Scientist: The target is the glycogen accumulation regulator GarA from Thermoflexus: MPERNSPEWETSGEPPIPEAERWHTAPLAEGETGLEEPLPATPAALLRLRIAHTGRTVEVRSHQVCEIGRSDPHLGLVPDLDLSQEGPEAIWVSRRHARIFYHDGHFYIEDLGSTNGTYLNNKRLVSGLPYALQDGDELRFGRIIAHVHIE

The starting minibinder is: MSVEEVVRRLFSMSPEEQERMIRLVRERLRRMGEPSRADRIGLQIAREIFAPRLPLNMIEYALRNRELREERLRAFEALGERLEEFLEEERRRQ

This is the structural model for those sequences.
């Protein structure tokens, strides 16, 4: 049997950061995530993100950057995947929470400095680092769970 | 070590070196009592590199095209310190 009494810090990611203490991550310019001139949809890579609570599905194509967060009309922020209406757990989602983008043949997820974290398979992501996604991955934005399907 | 040197050294490790490094870092952090946030994040970065979910080209891209937040910089610095300790132990083994 593997050892089961490891301290929490050895097996979990970064603990949540209180909102008052979080740092803002500057948004990436589109050129930082891919080609300045999008290629045709060949290869036609497609990622579907299915919100577990509601069953809502959002598609991300290889030419798109999908910003994920909670809308804030006061600041003119409307993310590509707006989690504001996914129920009471949306309060844990930052206005600019995470993004999914395609680069060099792969989809990536990057936390944008969220207060309550972005989690990939129950491990908290280090903000600003782009993590490769795989079919069947589970993402969590604060407390909202989404499932990744890649064609 | 610079952040770039730390990253490149981690990516050059054999699976056996990776396992030894993770084991040494975990043991040292346990002896320190409650490890700092920077050490916890640094260990996570190493694990994600070894797993691998953080490809080298994407880390280099992030380092060049984005300002590192202070927390991330401290995590890479902490990881560099643990890496230097590991490399010193490896020299003694040989």
């Amino acid at each position: 049997m593997p050892e089961r009494n490891s301290p929490e810090w050895e097996t979990s990611g970064e603990p949540p950061i209180p909102e008052a203490e979080r740092w803002h991550t500057a948004p990436l310019a589109e050129g930082e995530t891919g080609l300045e001139e999008p290629l045709p949809a060949t290869p036609a890579a497609l990622l579907r993100l299915r919100i577990a609570h509601t069953g809502r599905t959002v598609e991300v194509r290889s030419h798109q950057v999908c910003e994920i967060g909670r809308s804030d009309p006061h600041l003119g922020l409307v993310p590509d995947l707006d989690l504001s209406q996914e129920g009471p757990e949306a309060i844990w989602v930052s206005r600019r929470h995470a993004r999914i983008f395609y680069h060099d043949g792969h989809f990536y997820i990057e936390d944008l400095g969220s207060t309550n974290g972005t989690y990939l398979n129950n491990k908290r992501l280090v903000s600003g680092l782009p993590y490769a996604l795989q079919d069947g991955d589970e993402l969590r934005f604060g407390r909202i769970i989404a499932h990744v399907h890649i064609e | 070590m610079s952040v770039e040197e730390v990253v490149r050294r981690l990516f050059s490790m054999s699976p056996e070196e990776q396992e030894r490094m993770i084991r040494l870092v975990r043991e040292r952090l346990r002896r320190m009592g409650e490890p700092s946030r920077a050490d916890r994040i640094g260990l996570q970065i190493a694990r994600e590199i070894f797993a691998p979910r953080l490809p080298l080209n994407m880390i280099e891209y992030a380092l060049r095209n984005r300002e590192l937040r202070e927390e991330r910089l401290r995590a890479f610095e902490a990881l560099g310190e643990r890496l230097e300790e590991f490399l010193e132990e490896e020299r003694r083994r040989q």

Colleague: All the structures and binding outcomes here are computed predictions, and none comes from an assay.

Scientist: What happens when the binder takes M to W at position 58 and Y to E at position 61?

Colleague: Predicted affinity is lower. In the binder's fourth helix, M58 nestles against target F101, H103, Y108 and P130, while Y61 only grazes target G31. The variant has no reliable placement, so its contacts are unknown and neither mutation can be singled out. The starting design remains the parent.

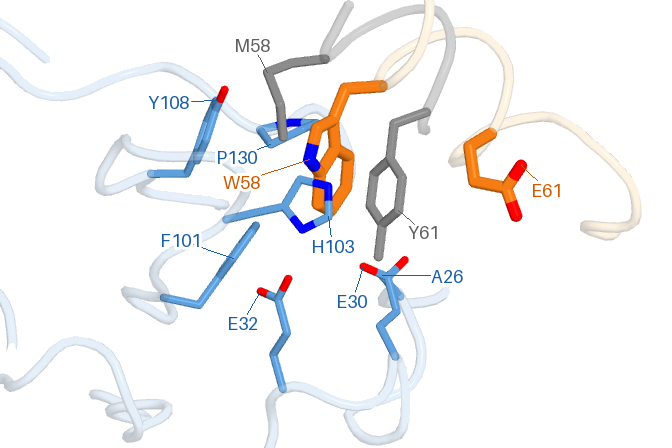
M to W at position 58 and Y to E at position 61, with old side chains gray, new ones orange, and target residues, including F101, H103, Y108 and P130, blue. The close-ups each come from a single predicted structure, whose polar contacts are dashed; only those that persist from model to model count as bonds in the text.

Scientist: And E to M at position 48, in the third helix?

Colleague: That is predicted to destabilize the complex, so it is dropped. E48 rests against target Y131, and the model cannot place the methionine variant with confidence. A hydrophobic side chain might seem suited to an aromatic neighbor, but this site may prefer an acid.

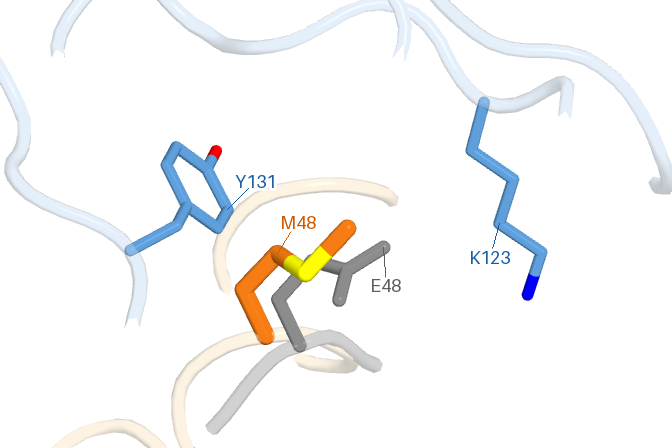
E to M at position 48, overlaid on the parent's pose beside target K123 and Y131.

Scientist: How about I to V at position 45 with R to A at position 69?

Colleague: By the model, this variant is less likely to bind, and the parent stays. I45, in the third helix, lightly brushes target V126 and L129, as R69, in the fifth, does target R22 and W23. Both side chains shrink, but such faint contacts explain little, and the variant's position is uncertain.

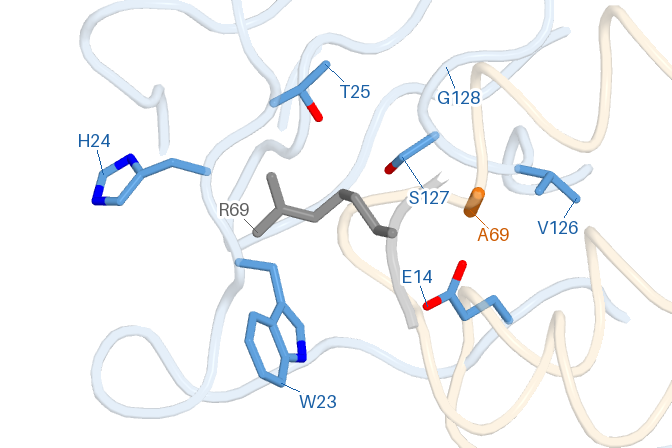
R to A at position 69, overlaid on the parent's pose near target W23, H24 and S127.

Scientist: What does R to E at position 47 do?

Colleague: Predicted affinity is much higher, and this becomes the parent. R47, in the third helix, hydrogen-bonds to the backbone of target E10, whereas E47 forms a salt bridge with target K123. The binder shifts, bringing its E48 onto K123 too, while its second helix loses some contacts with target W9 and E10. Pairing acids with that lysine seems to outweigh those losses.

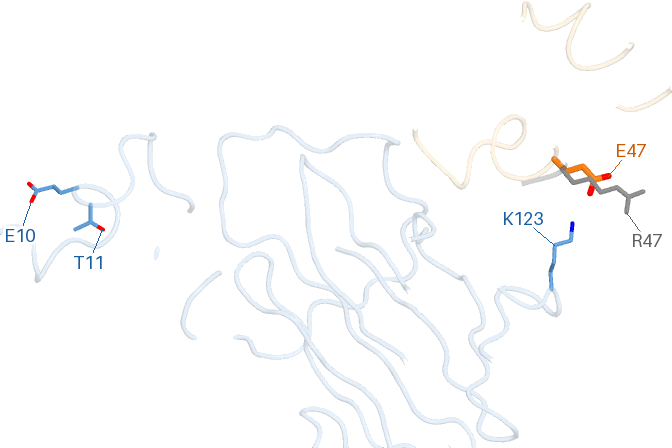
R to E at position 47, with target E10, T11 and K123.

Scientist: What about M to F at position 21 and Q to E at position 44?

Colleague: The pair is predicted to be very harmful and is discarded. M21, in the second helix, has no lasting target contact, but Q44, in the third, hydrogen-bonds to the backbone of target R124. Glutamate cannot donate a hydrogen bond as glutamine can, which may matter, though with paired mutations and no trustworthy structure the cause stays open.

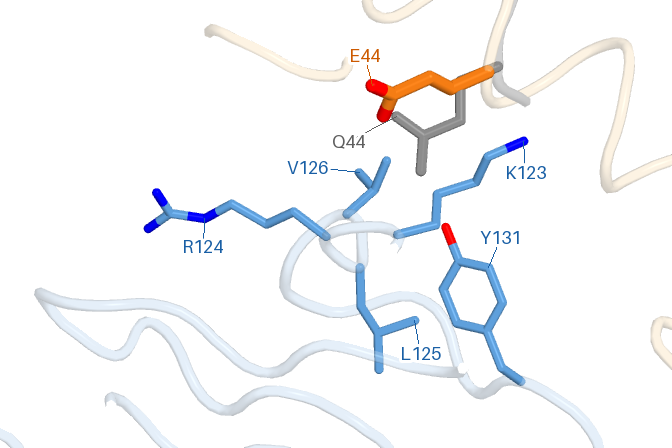
Q to E at position 44, overlaid on the parent's pose near target K123, R124 and V126.

Scientist: How does E to D at position 48 fare with R to P at position 66?

Colleague: This step is predicted to stabilize the complex greatly, and both mutations carry forward. The shorter D48 keeps the salt bridge to target K123 and the packing against Y131, and adds a hydrogen bond to that tyrosine. In a binder loop, P66 gives up the arginine's salt bridge to target E110. The binder repositions, and its Y61 meets target P130. A better-fitting acid, a stiffer loop or both could be responsible.

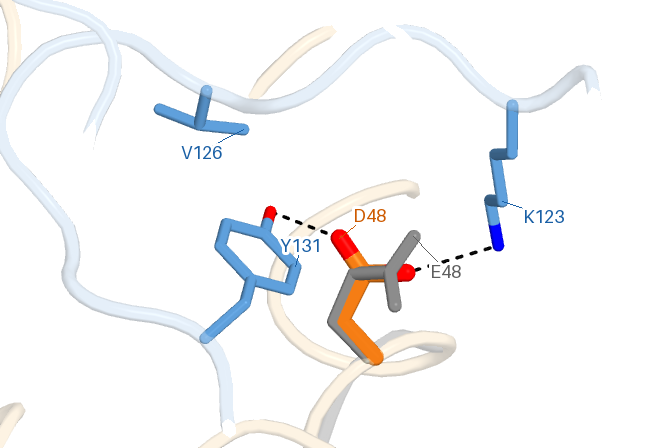
E to D at position 48 near target K123, V126 and Y131, with the old binder overlaid on the new pose.

Scientist: And M to W at position 58, this time with R to W at position 72?

Colleague: The model finds that far less likely to bind, so the parent stands. M58 sits among target F101, H103, Y108 and P130, and R72, in the fifth helix, leans on target L129. No dependable arrangement emerges for the variant. Both steps containing W58 fare badly, hinting at crowding, but neither isolates it.

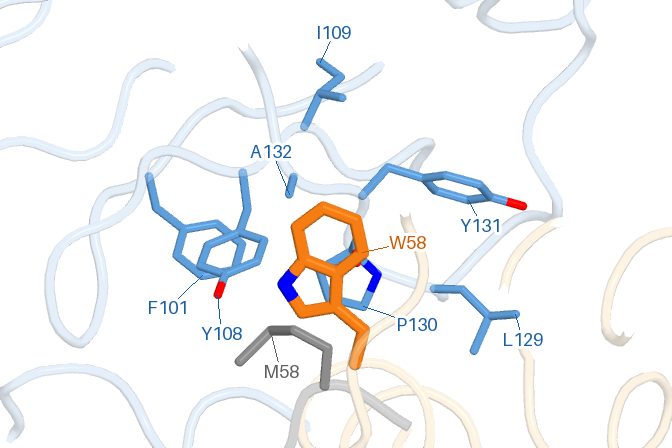
M to W at position 58, overlaid on the parent's pose near target F101, Y108 and P130.

Scientist: What comes of Y to R at position 61?

Colleague: It is predicted to be harmless, but brings no gain and is not kept. Y61 lies against target W23 and P130. In a shifted pose, R61 lies against target F101 and hydrogen-bonds to H103, apparently an even trade.

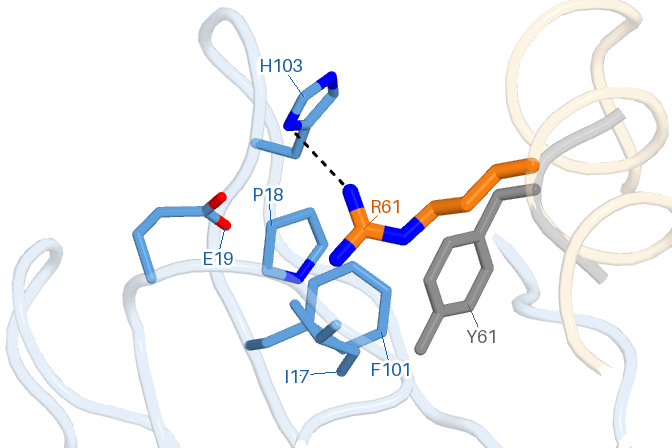
Y to R at position 61 near target F101 and H103, with the old binder overlaid on the new pose.

Scientist: What about I to W at position 41 and R to P at position 64?

Colleague: Predicted affinity is much lower, and neither is retained. In the third helix, W41 touches target V126 just as I41 does, and position 64 has no steady target contact either way. The binder moves, however, and its Y61 leaves target P130. Proline may disturb the fourth helix, or tryptophan may be too bulky.

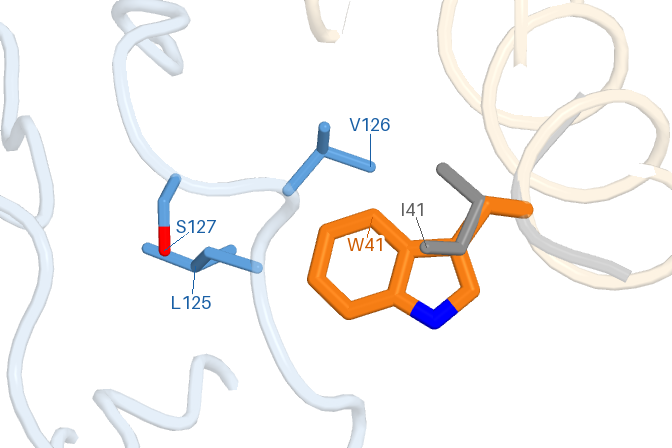
I to W at position 41 near target L125, V126 and S127, with the old binder overlaid on the new pose.

Scientist: And D to Y at position 48?

Colleague: That is predicted to destabilize the complex severely, so D48 stays. The tyrosine packs against target L120, K123, L125 and Y131 and hydrogen-bonds to the L120 backbone, but forfeits the K123 salt bridge and the Y131 hydrogen bond as the pose shifts. Taken with the methionine result, this suggests that packing cannot replace an acid here.

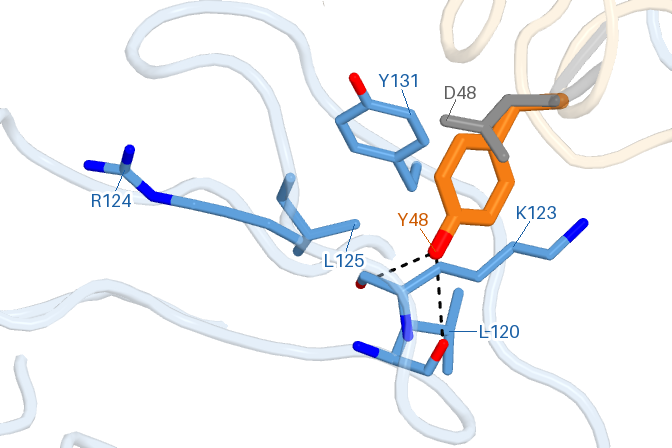
D to Y at position 48 near target L120, K123, L125 and Y131, with the old binder overlaid on the new pose.

Scientist: How about M to E at position 58 with R to L at position 72?

Colleague: Together they are predicted to be very harmful, leaving the parent unchanged. L72 preserves the contact with target L129. E58 still touches target Y108 and P130 and hydrogen-bonds to H103, but loses F101 and sits near the like charge of D104. Binder Y61 also slips off target P130. An acid probably suits this largely nonpolar patch poorly, although L72 could contribute.

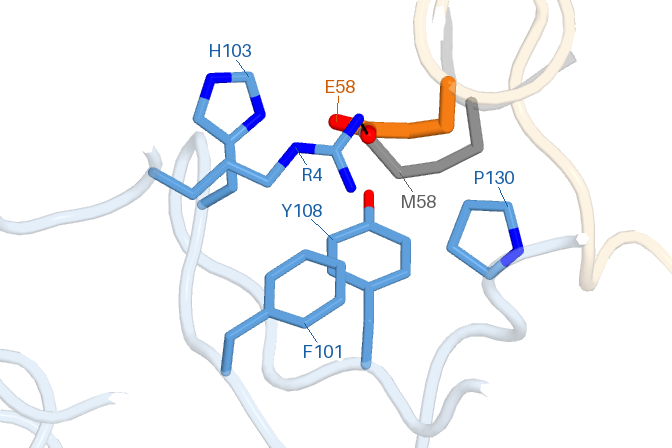
M to E at position 58, with target F101, H103, Y108 and P130.

Scientist: What do R to Y at position 40 and L to M at position 68 do?

Colleague: Predicted affinity is about the same, and neither carries forward. Position 40, in the third helix, makes no persistent target contact with either residue. In the loop, M68 keeps the leucine's contact with target S127 and also reaches G113, with no evident benefit.

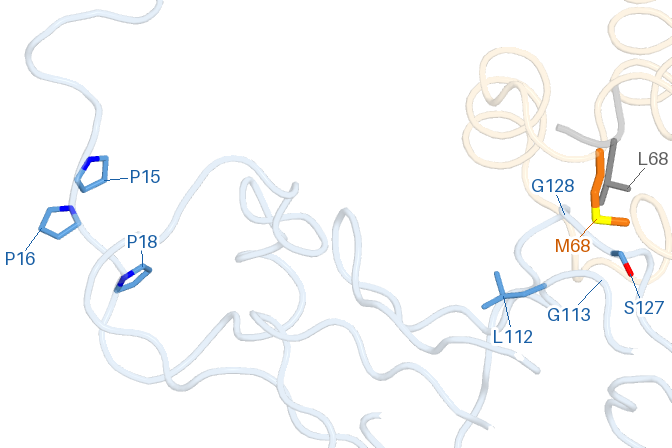
L to M at position 68, with target L112, G113, S127 and G128.

Scientist: And E to L at position 19?

Colleague: By the model, it is about as likely to bind as the parent, which stays. The pose shifts, but neither residue at this second-helix position steadily engages the target, consistent with a neutral result.

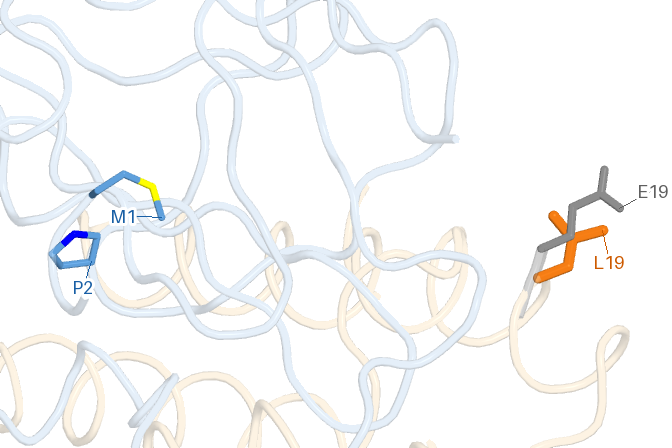
E to L at position 19, with target M1 and P2.

Scientist: What about E to V at position 71?

Colleague: It is predicted to leave the complex about as stable, and is not adopted. Neither side chain at this fifth-helix site holds on to the target. As the binder shifts, target S127 loses binder L68 but gains packing and a backbone hydrogen bond with binder R72, which may compensate.

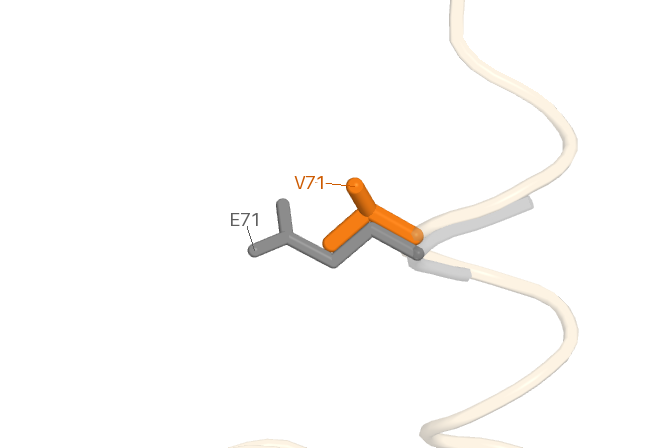
E to V at position 71, with the old binder overlaid on the new pose and no target residue close enough to draw.

Scientist: How does R to E at position 53 fare with R to M at position 64?

Colleague: Predicted affinity is far lower, so both are dropped. The loop residue R53 packs against target L120 and Q134, hydrogen-bonds to A132 and Q134, and forms a salt bridge with D137. Of these, E53 retains only the backbone-to-backbone bond with A132. It pairs instead with target K123, which binder E47 loses. Position 64 still has no steady target contact, so the charge reversal is the likelier cause, though it is not isolated.

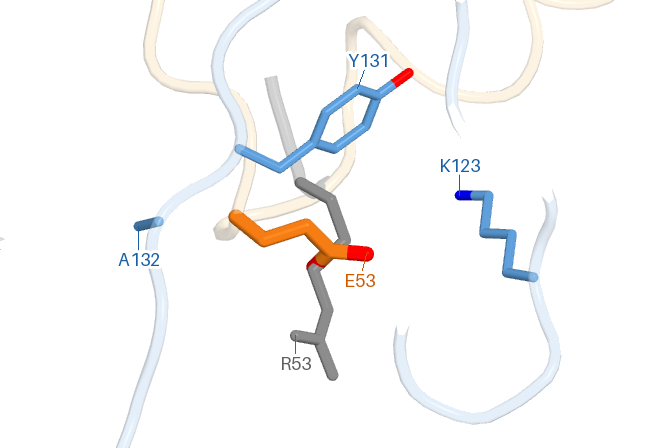
R to E at position 53 near target K123, Y131 and A132, with the old binder overlaid on the new pose.

Scientist: And E to Q at position 67 with L to G at position 68?

Colleague: This step is predicted to be helpful and gives the new parent. In this loop, E67 has no stable target partner, whereas Q67 packs against target L112 and G128 and hydrogen-bonds to S127. G68 gives up the leucine's contact with S127. The pose adjusts, with binder Y61 and N65 hydrogen-bonding to target E110 and binder A62 meeting target L129. Glycine's flexibility may let the loop settle, and removing a charge may ease its approach to E110, but the effects cannot be separated.

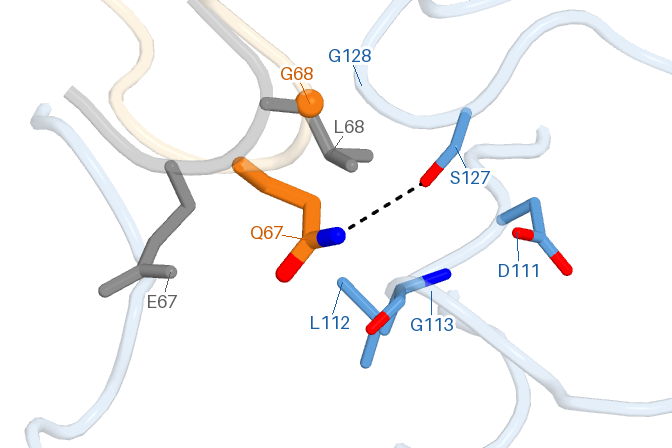
E to Q at position 67 and L to G at position 68 near target L112, S127 and G128, with the old binder overlaid on the new pose.

Scientist: Which design is best overall?

Colleague: The one carrying E47, D48, P66, Q67 and G68, which has a confidently modelled interface and much higher predicted affinity than the start: MSVEEVVRRLFSMSPEEQERMIRLVRERLRRMGEPSRADRIGLQIAEDIFAPRLPLNMIEYALRNPQGREERLRAFEALGERLEEFLEEERRRQ

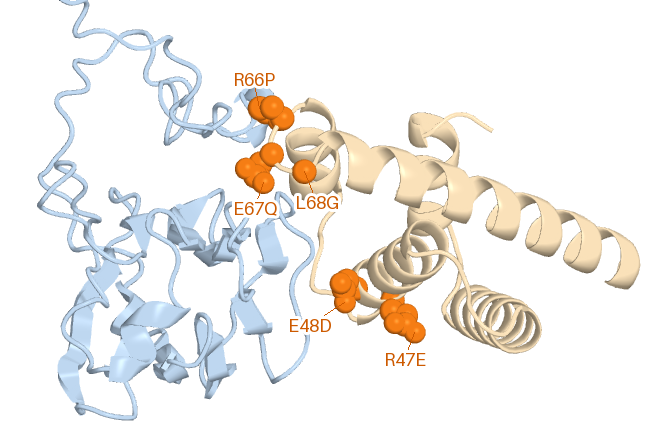
The final complex, with the target pale blue, the binder pale orange and side chains that differ from the start as orange spheres.

Scientist: So what does GarA want from a binder?

Colleague: The predictions favor acids at binder positions 47 and 48 facing target K123, with aspartate at 48 also bonding to Y131. They favor arginine at 53 reaching target D137, methionine at 58 against target F101, H103, Y108 and P130, and glutamine at 44 beside the target's R124 backbone, although these preferences rest on paired mutations. Nonpolar binder residues I41, I45, L54 and A62 cover target V126, L129 and Y131, and a loop with P66, Q67 and G68 appears to suit the surface around target S127.

They disfavor replacing the acid at 48 with methionine or tyrosine. With less certainty about individual causes, they also argue against acids at 44, 53 or 58, tryptophan at 41, 58 or 72, and proline at 64.